Q: The target is ribonuclease VapC from Acidobacteriota: MAEHAEVLVDSSVWVDYFNGEDEAVERLNFLIHGARILVCGQIRQEVLQGSRDEKAFAKVEKQMALWESIPEEPADFTEAAHLFARLRWKGMTIPPSDCLIAAVAIRKNLLLYTSDADFDEIPRLRRYKP

The starting nanobody, numbered sequentially along its chain, is: QVQLVESGGGSVQAGGSLRLSCAASGNIPSIRALGWFRQAPGKEREGVAALSTRRRKTYYADSVKGRFTVSLDNAKNTVYLQMNSLKPEDTALYYCAATLKKIPWNYLDPGEYSYWGQGTQVTVSA

Here is the predicted structure of the unmutated complex.
Amino acid sequence: MAEHAEVLVDSSVWVDYFNGEDEAVERLNFLIHGARILVCGQIRQEVLQGSRDEKAFAKVEKQMALWESIPEEPADFTEAAHLFARLRWKGMTIPPSDCLIAAVAIRKNLLLYTSDADFDEIPRLRRYKP
Amino acid sequence: QVQLVESGGGSVQAGGSLRLSCAASGNIPSIRALGWFRQAPGKEREGVAALSTRRRKTYYADSVKGRFTVSLDNAKNTVYLQMNSLKPEDTALYYCAATLKKIPWNYLDPGEYSYWGQGTQVTVSA
Repeated sequence: MAEHAEVLVDSSVWVDYFNGEDEAVERLNFLIHGARILVCGQIRQEVLQGSRDEKAFAKVEKQMALWESIPEEPADFTEAAHLFARLRWKGMTIPPSDCLIAAVAIRKNLLLYTSDADFDEIPRLRRYKP
Repeated sequence: QVQLVESGGGSVQAGGSLRLSCAASGNIPSIRALGWFRQAPGKEREGVAALSTRRRKTYYADSVKGRFTVSLDNAKNTVYLQMNSLKPEDTALYYCAATLKKIPWNYLDPGEYSYWGQGTQVTVSA
């Protein structure tokens, strides 16, 4: 039962959704009816900064404002640094921004919905499986 | 820094096949997508096929779907474009491109890509 699942939706899924990709559109429309869809500041920045011009930026900003935000906290940055360092010590390089998104998800006990394989190696991270 | 070198272009009769290769070197682990683009005389450069390295997904222009296949050989750091059932309309200079953007909005948009090869010519005769 994913009826009350709390799902942090990553930038990769948002971009697919806005581009009209069938799988992302179908899954996010399903989640709207049965789950709590969340974003964080890092995800908002990542989605918006790829906009092609001011008109596109404003349109995406309005759409992203519809979703509940989980603010990052100082502890998230510390945990993200720790995740980054531990992975690097094992020879794996994951973007710092992915480590921050993961830290928020872990702290708030959220399921992360992403199509990005960078997250596969992060321990304690729960994944939404569509 | 990423360097890209294309090969495999040439002339072929309509209905024939070619396989293009693009050898990547430099900062390979940072590459987030590899794409094939083409430019015919008097036309704008357009996306043909692309591959995301971290999402393991491929993208194709409508005009080439079912005829072209993009693939990556990680051991050789080489991306391929297998082009089957070629048409005269496929005649163009074909470019390999790479992007380091974490989240490209459109994998077939030349504007998403920062590193480009020199191009290899494909000519398809009727």

A: Every structure and outcome here is a computed prediction, not a laboratory measurement.

Q: The first candidate combines S30→G and R32→Y in CDR1. Binder S30 has no stable contact, while R32 forms a salt bridge with target D118. Which way would binding move?

A: Sharply downward, by prediction. Y32 rests against target P95 and hydrogen-bonds to D116, G30 stays unengaged, and neighboring contacts shift. Losing the charge pair may be costly, but the two swaps cannot be separated.

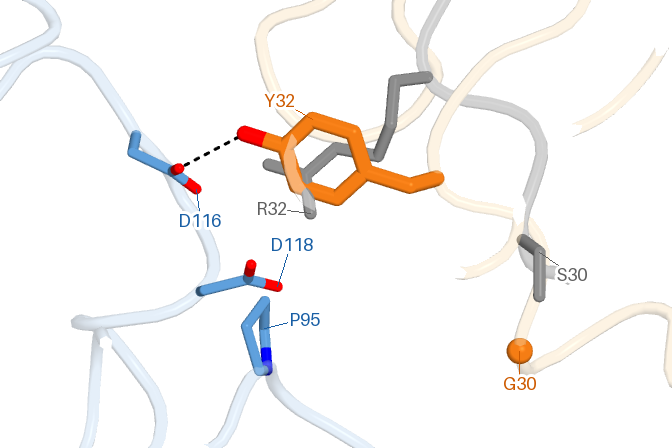
R32→Y and S30→G near target P95, D116 and D118, with old side chains gray, new ones orange and target residues blue. Each close-up shows one of several predicted models, with close polar atoms joined by dashes; the text counts only contacts that most of the models share.

Q: In CDR2, K57 only grazes target E21. How does predicted affinity change with K57→Y?

A: It falls steeply, although Y57 adds contact with target D16 and S115. Perhaps this acidic neighborhood prefers a positive charge to a ring.

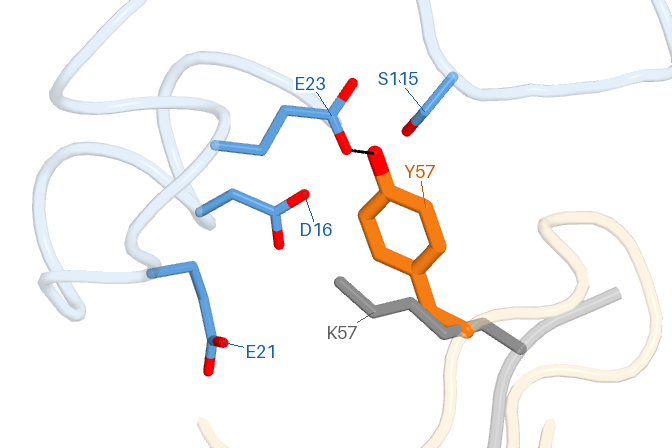
K57→Y with target D16, E21, E23 and S115.

Q: R54, also in CDR2, has a salt bridge to target D118 and a backbone hydrogen bond to A117. Does R54→L make the binder less sticky?

A: Yes, far less sticky in the model. The backbone bond survives, but leucine offers the aspartate no polar partner, a likely reason for the loss.

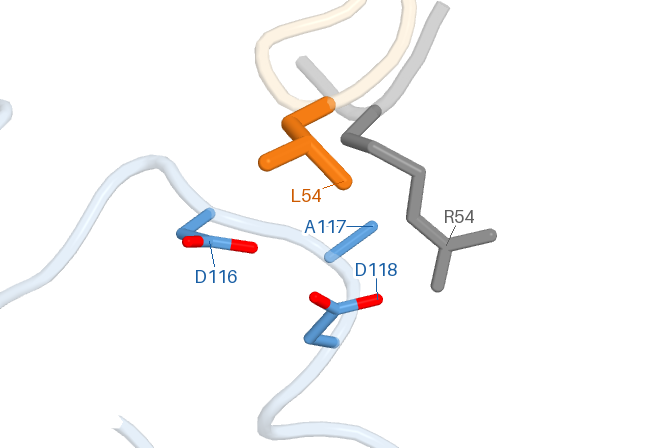
R54→L with target D116, A117 and D118.

Q: P104 in CDR3 just brushes target V15. Is P104→L a downgrade?

A: No, a predicted upgrade, and it becomes the current lead. L104 also only skims V15, so contacts don't explain the gain. Removing proline's backbone constraint may let the loop settle better.

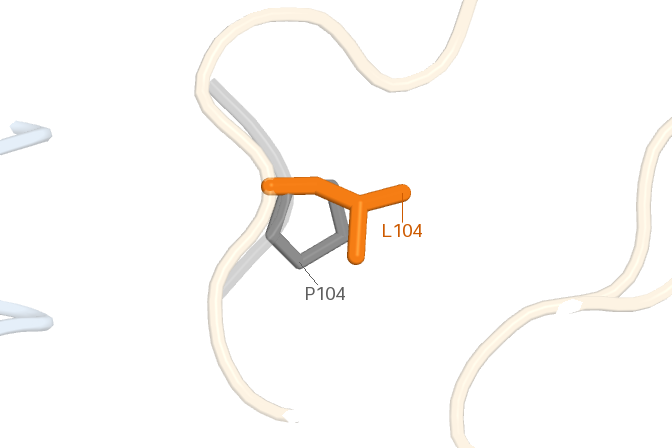
P104→L, with no target residue close enough to draw.

Q: K102 in CDR3 forms salt bridges with target E46 and D98 and a hydrogen bond with S97. Would K102→R be an upgrade?

A: No, a predicted downgrade. R102 keeps both bridges and adds target D10 and D116, but gives up the S97 bond. Extra charge pairs evidently don't guarantee a better result in this loop.

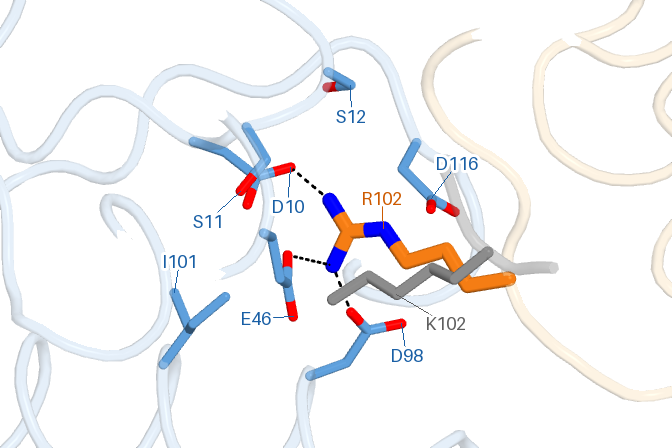
K102→R among target D10, E46, D98 and D116.

Q: Suppose the current lead acquires R54→L and K102→N, replacing the residues that bridge to target D118 and to E46 and D98. Where does binding go?

A: Far downward, most likely, and the model finds no reliable binding arrangement. Removing two positive charges that face acidic residues plausibly leaves too little anchorage.

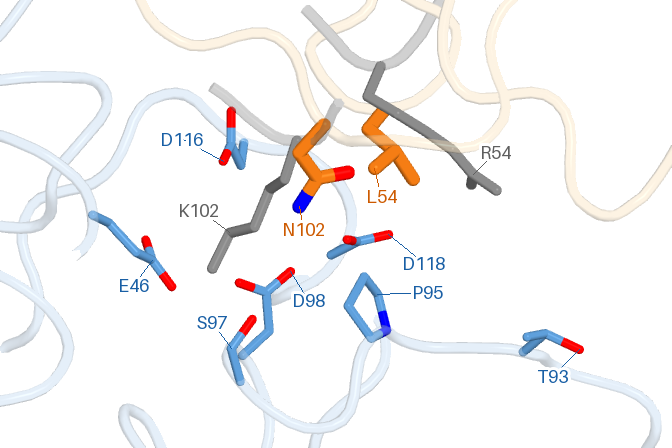
R54→L and K102→N with target E46, D98, D116 and D118.

Q: E112 in CDR3 makes no lasting contact with the target. What does E112→H do to predicted affinity?

A: It holds about steady, and the current lead stays. H112 is equally unengaged, as fits a position outside the interface.

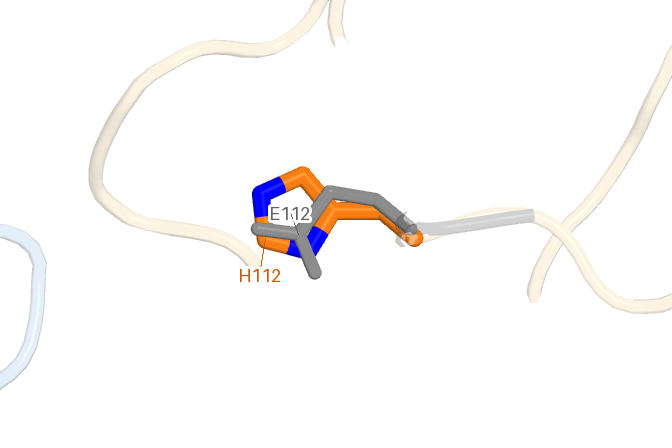
E112→H, with the old binder laid onto the new pose and no target residue close enough to draw.

Q: Binder R54 lies against target D118 and pairs with its charge. Is the binder less sticky with R54→I?

A: Yes, less sticky by prediction. I54 keeps the backbone bond to target A117 and touches D116 and D118, but a hydrocarbon side chain probably suits those carboxylates poorly.

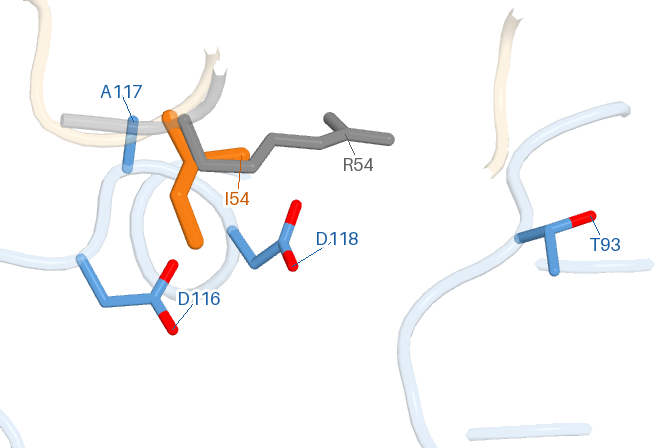
R54→I with target T93, D116, A117 and D118.

Q: The next candidate pairs R55→I in CDR2 with E112→I. R55 has a salt bridge to target D16 and a hydrogen bond to S115, while E112 has no regular partner. Is this a downgrade?

A: Yes, a predicted downgrade. I55 leans on target S12 and S115 without either polar bond, and I112 stays unengaged. Position 55 is the likelier cause, though this pair doesn't isolate it.

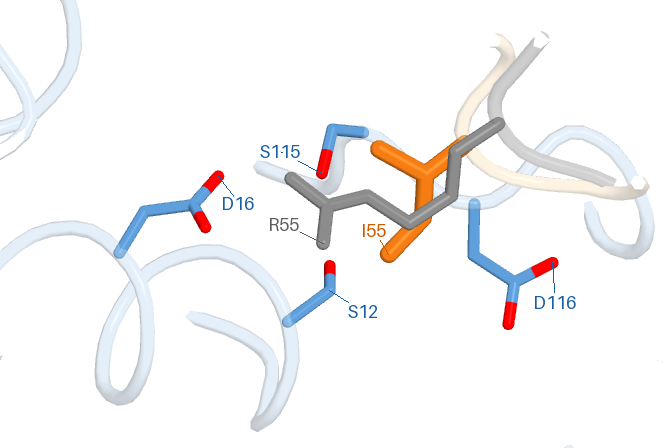
R55→I with target S12, D16, S115 and D116.

Q: Would R55→Y alone, replacing that same partner of target D16 and S115, be an upgrade?

A: No, the model again gives a downgrade. Y55 lies against target S12, S115 and D116 but makes neither of arginine's bonds. Both replacements suggest that surface contact cannot substitute for those polar interactions.

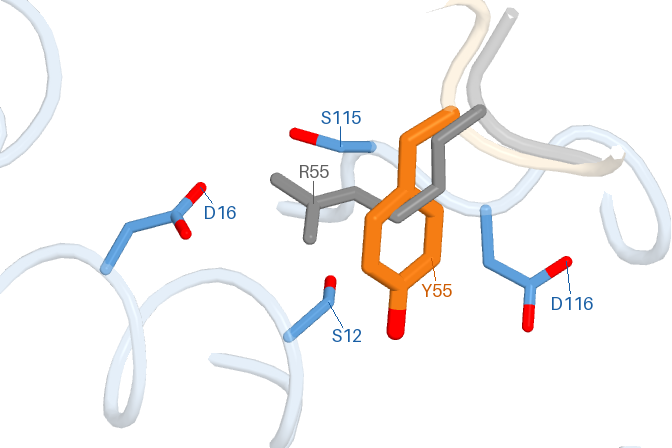
R55→Y with target S12, D16, S115 and D116.

Q: Binder L104 has only glancing contact with target V15. Which direction would binding take with L104→Y?

A: Downward, most likely. Y104 touches and hydrogen-bonds to target E46, while binder K102 loses its S97 bond and gains a bridge to D116. The ring may disturb the lysine, which shares E46.

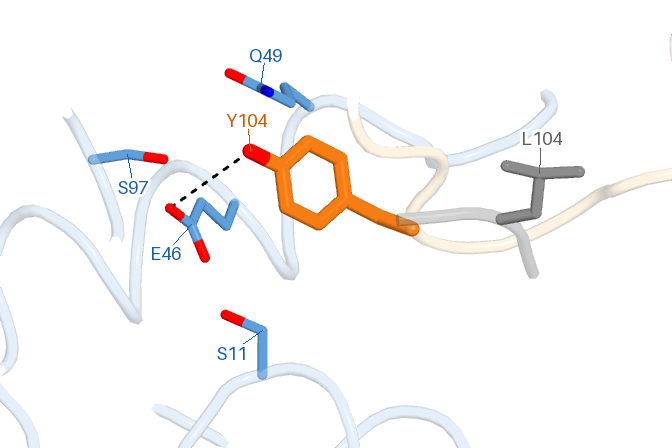
L104→Y with target S11, E46, Q49 and S97.

Q: How does predicted affinity respond to R54→Q, which replaces the arginine paired with target D118?

A: It is about level, so the current lead is unchanged. Q54 keeps the backbone bond to target A117 and still touches D118. The salt bridge therefore seems dispensable if the side chain remains polar.

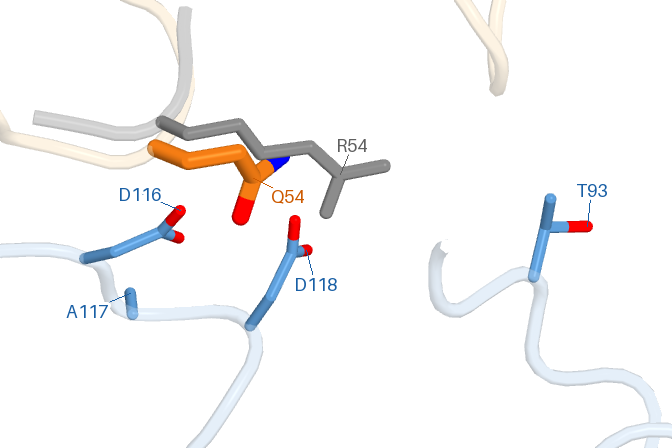
R54→Q with target T93, D116, A117 and D118.

Q: W105 in CDR3 nestles against target V15, F18, N19, V47 and G50, and hydrogen-bonds to N19 and the V47 backbone. Does W105→I reduce stickiness?

A: Yes, greatly, in the prediction. I105 retains only the V15 and G50 contacts and its backbone bond to N19. Isoleucine is probably too small for this largely hydrophobic patch, and it lacks the ring NH that can bond to V47.

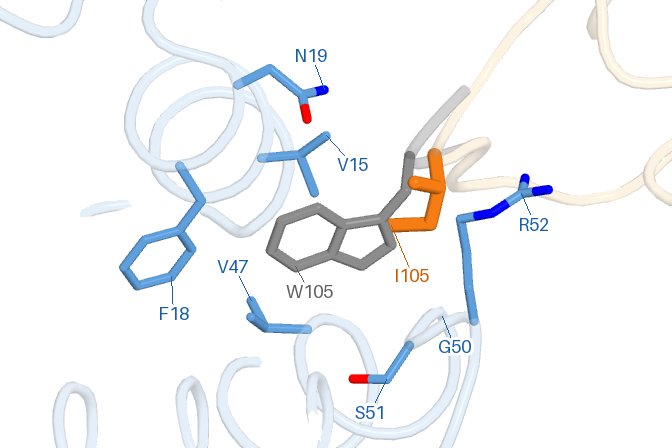
W105→I with target V15, F18, N19, V47 and G50.

Q: Consider R54→E with L104→K, replacing the partner of target D118 and the leucine near V15. Should that count as a downgrade?

A: Yes, a large predicted one, with no dependable placement on the target. E54 would face like charges on target D116 and D118, though K104 may share the blame.

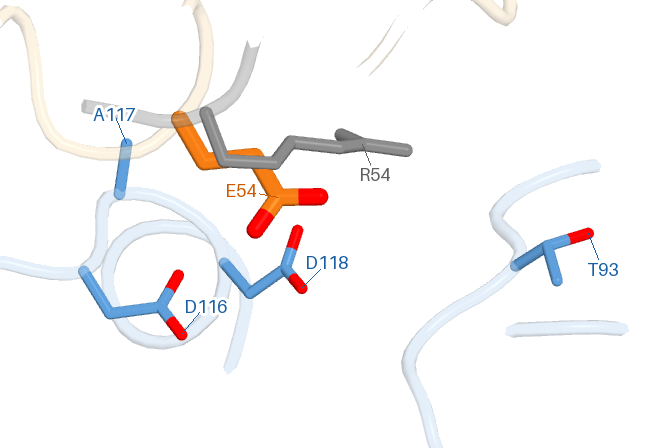
R54→E with target T93, D116, A117 and D118.

Q: Binder R54 holds target D118 by its side chain and A117 by its backbone. Would R54→N be an upgrade?

A: Yes, a predicted upgrade, and it joins L104 in the current lead. N54 keeps the A117 bond and now touches and hydrogen-bonds to target D116. Its short amide seems well placed for a bond that the longer glutamine doesn't make.

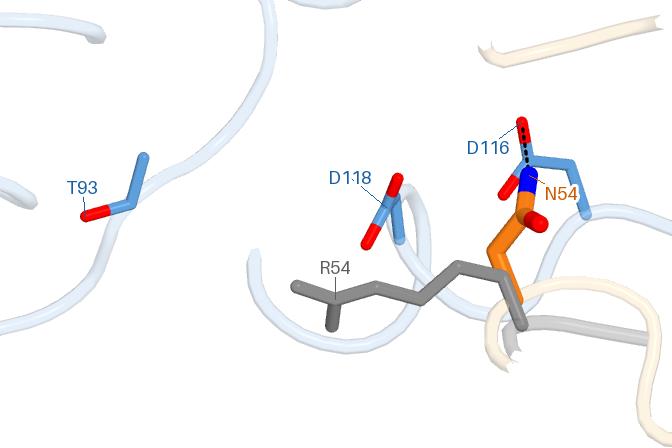
R54→N with target T93, D116 and D118.

Q: N54 now bonds to target D116, and L104 skims V15. If the current lead takes N54→F and L104→F, where does binding move?

A: Far downward, most likely. F54 trades the D116 bond for contact with target D118, and F104 still hardly reaches V15. This fits the poor showing of hydrophobic residues at 54, but either ring could contribute.

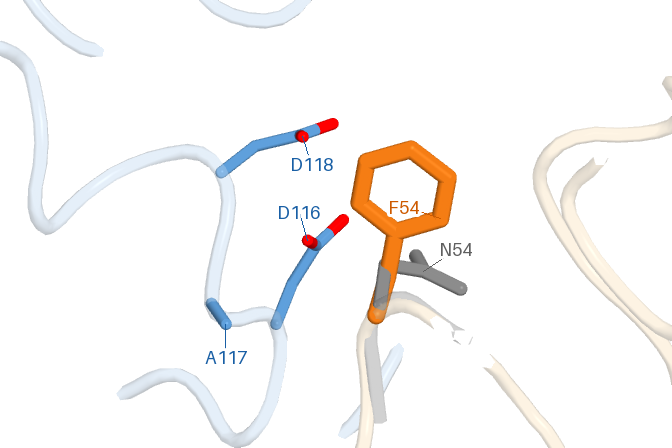
N54→F with target D116, A117 and D118.

Q: In the current lead, K102 bridges to target E46 and D98, bonds to S97 and touches P95. What does K102→R do to predicted affinity now that N54 is present?

A: It drops sharply. R102 again bridges to target D10, E46, D98 and D116, but binder I103 loses contact with S12 and V15, and W105 loses its backbone bond to N19. Accommodating arginine may pull the neighboring residues out of place.

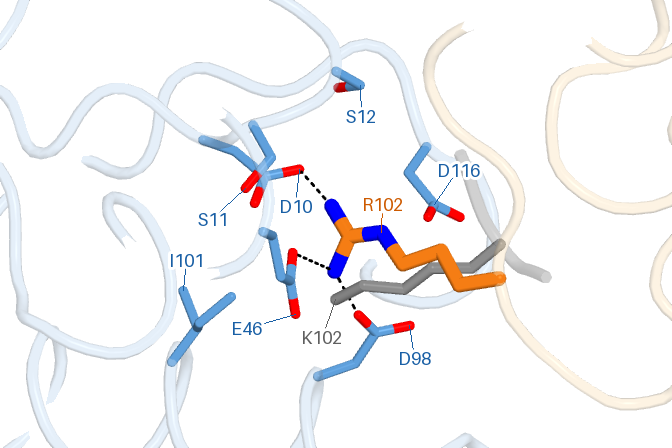
K102→R with target D10, S12, E46, D98 and D116.

Q: Take K101→N together with K102→R. In CDR3, K101 has no persistent contact, while K102 holds target E46, S97 and D98. Is the binder less sticky?

A: No, it is predicted to be stickier, and both swaps enter the current lead. R102 makes the same bridges and also touches target F119, while binder I103 and W105 keep their hold. Only N101 distinguishes this from the previous candidate, so it makes the difference when arginine is present. It has no steady target contact itself and may act through loop shape or charge. Its effect beside K102 is unknown.

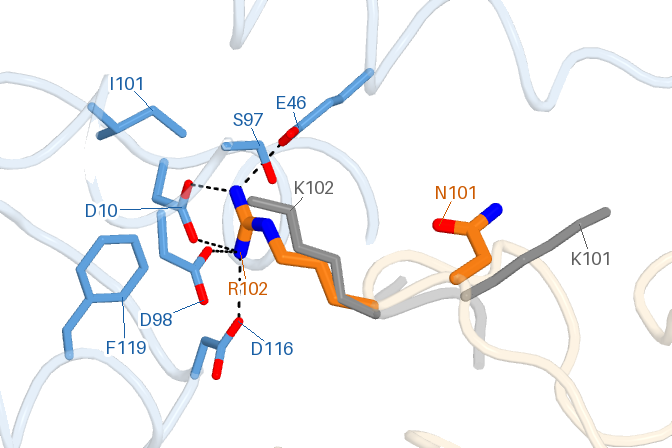
K101→N and K102→R with target D10, E46, D98, D116 and F119.

Q: Which design is best overall?

A: That one, carrying R54→N, K101→N, K102→R and P104→L. It is predicted to bind far better than the start, with a confidently modelled interface.

Its sequence is: QVQLVESGGGSVQAGGSLRLSCAASGNIPSIRALGWFRQAPGKEREGVAALSTNRRKTYYADSVKGRFTVSLDNAKNTVYLQMNSLKPEDTALYYCAATLNRILWNYLDPGEYSYWGQGTQVTVSA

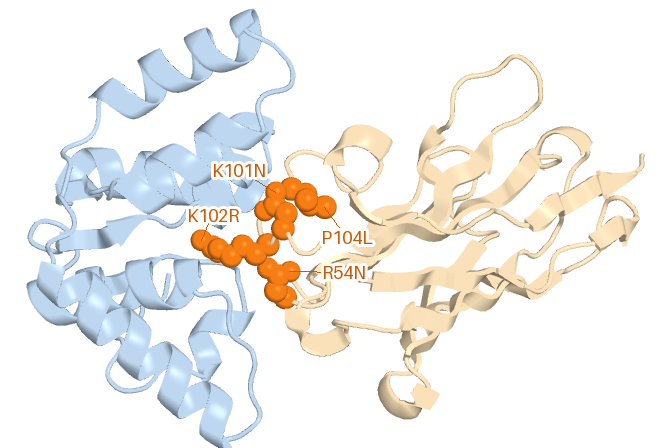
The final complex, with the target pale blue, the binder pale orange and side chains that differ from the start as orange spheres.

Q: What does this target want from a binder?

A: The predictions favor positive charges facing its acidic residues, plus a large aromatic anchor. Binder position 102 reaches the cluster of target D10, E46, D98 and D116, where arginine beats lysine only alongside N101. Binder R55 pairs with target D16, R32 with D118, and D109 supplies the opposite charge for R52. Tryptophan at 105 covers the patch around target V15, F18 and V47, with binder I103 resting on target S11 and S12.

At binder position 54, the predictions favor a short polar amide that bonds to target D116 while the backbone holds A117. At 104 they prefer leucine to proline or tyrosine, and 112 tolerates histidine. They argue against hydrophobic side chains at 54, tyrosine at 55 or 57, shrinking W105, and probably a negative charge at 54. Added contacts alone are a poor guide, since several candidates gain them and still lose predicted affinity.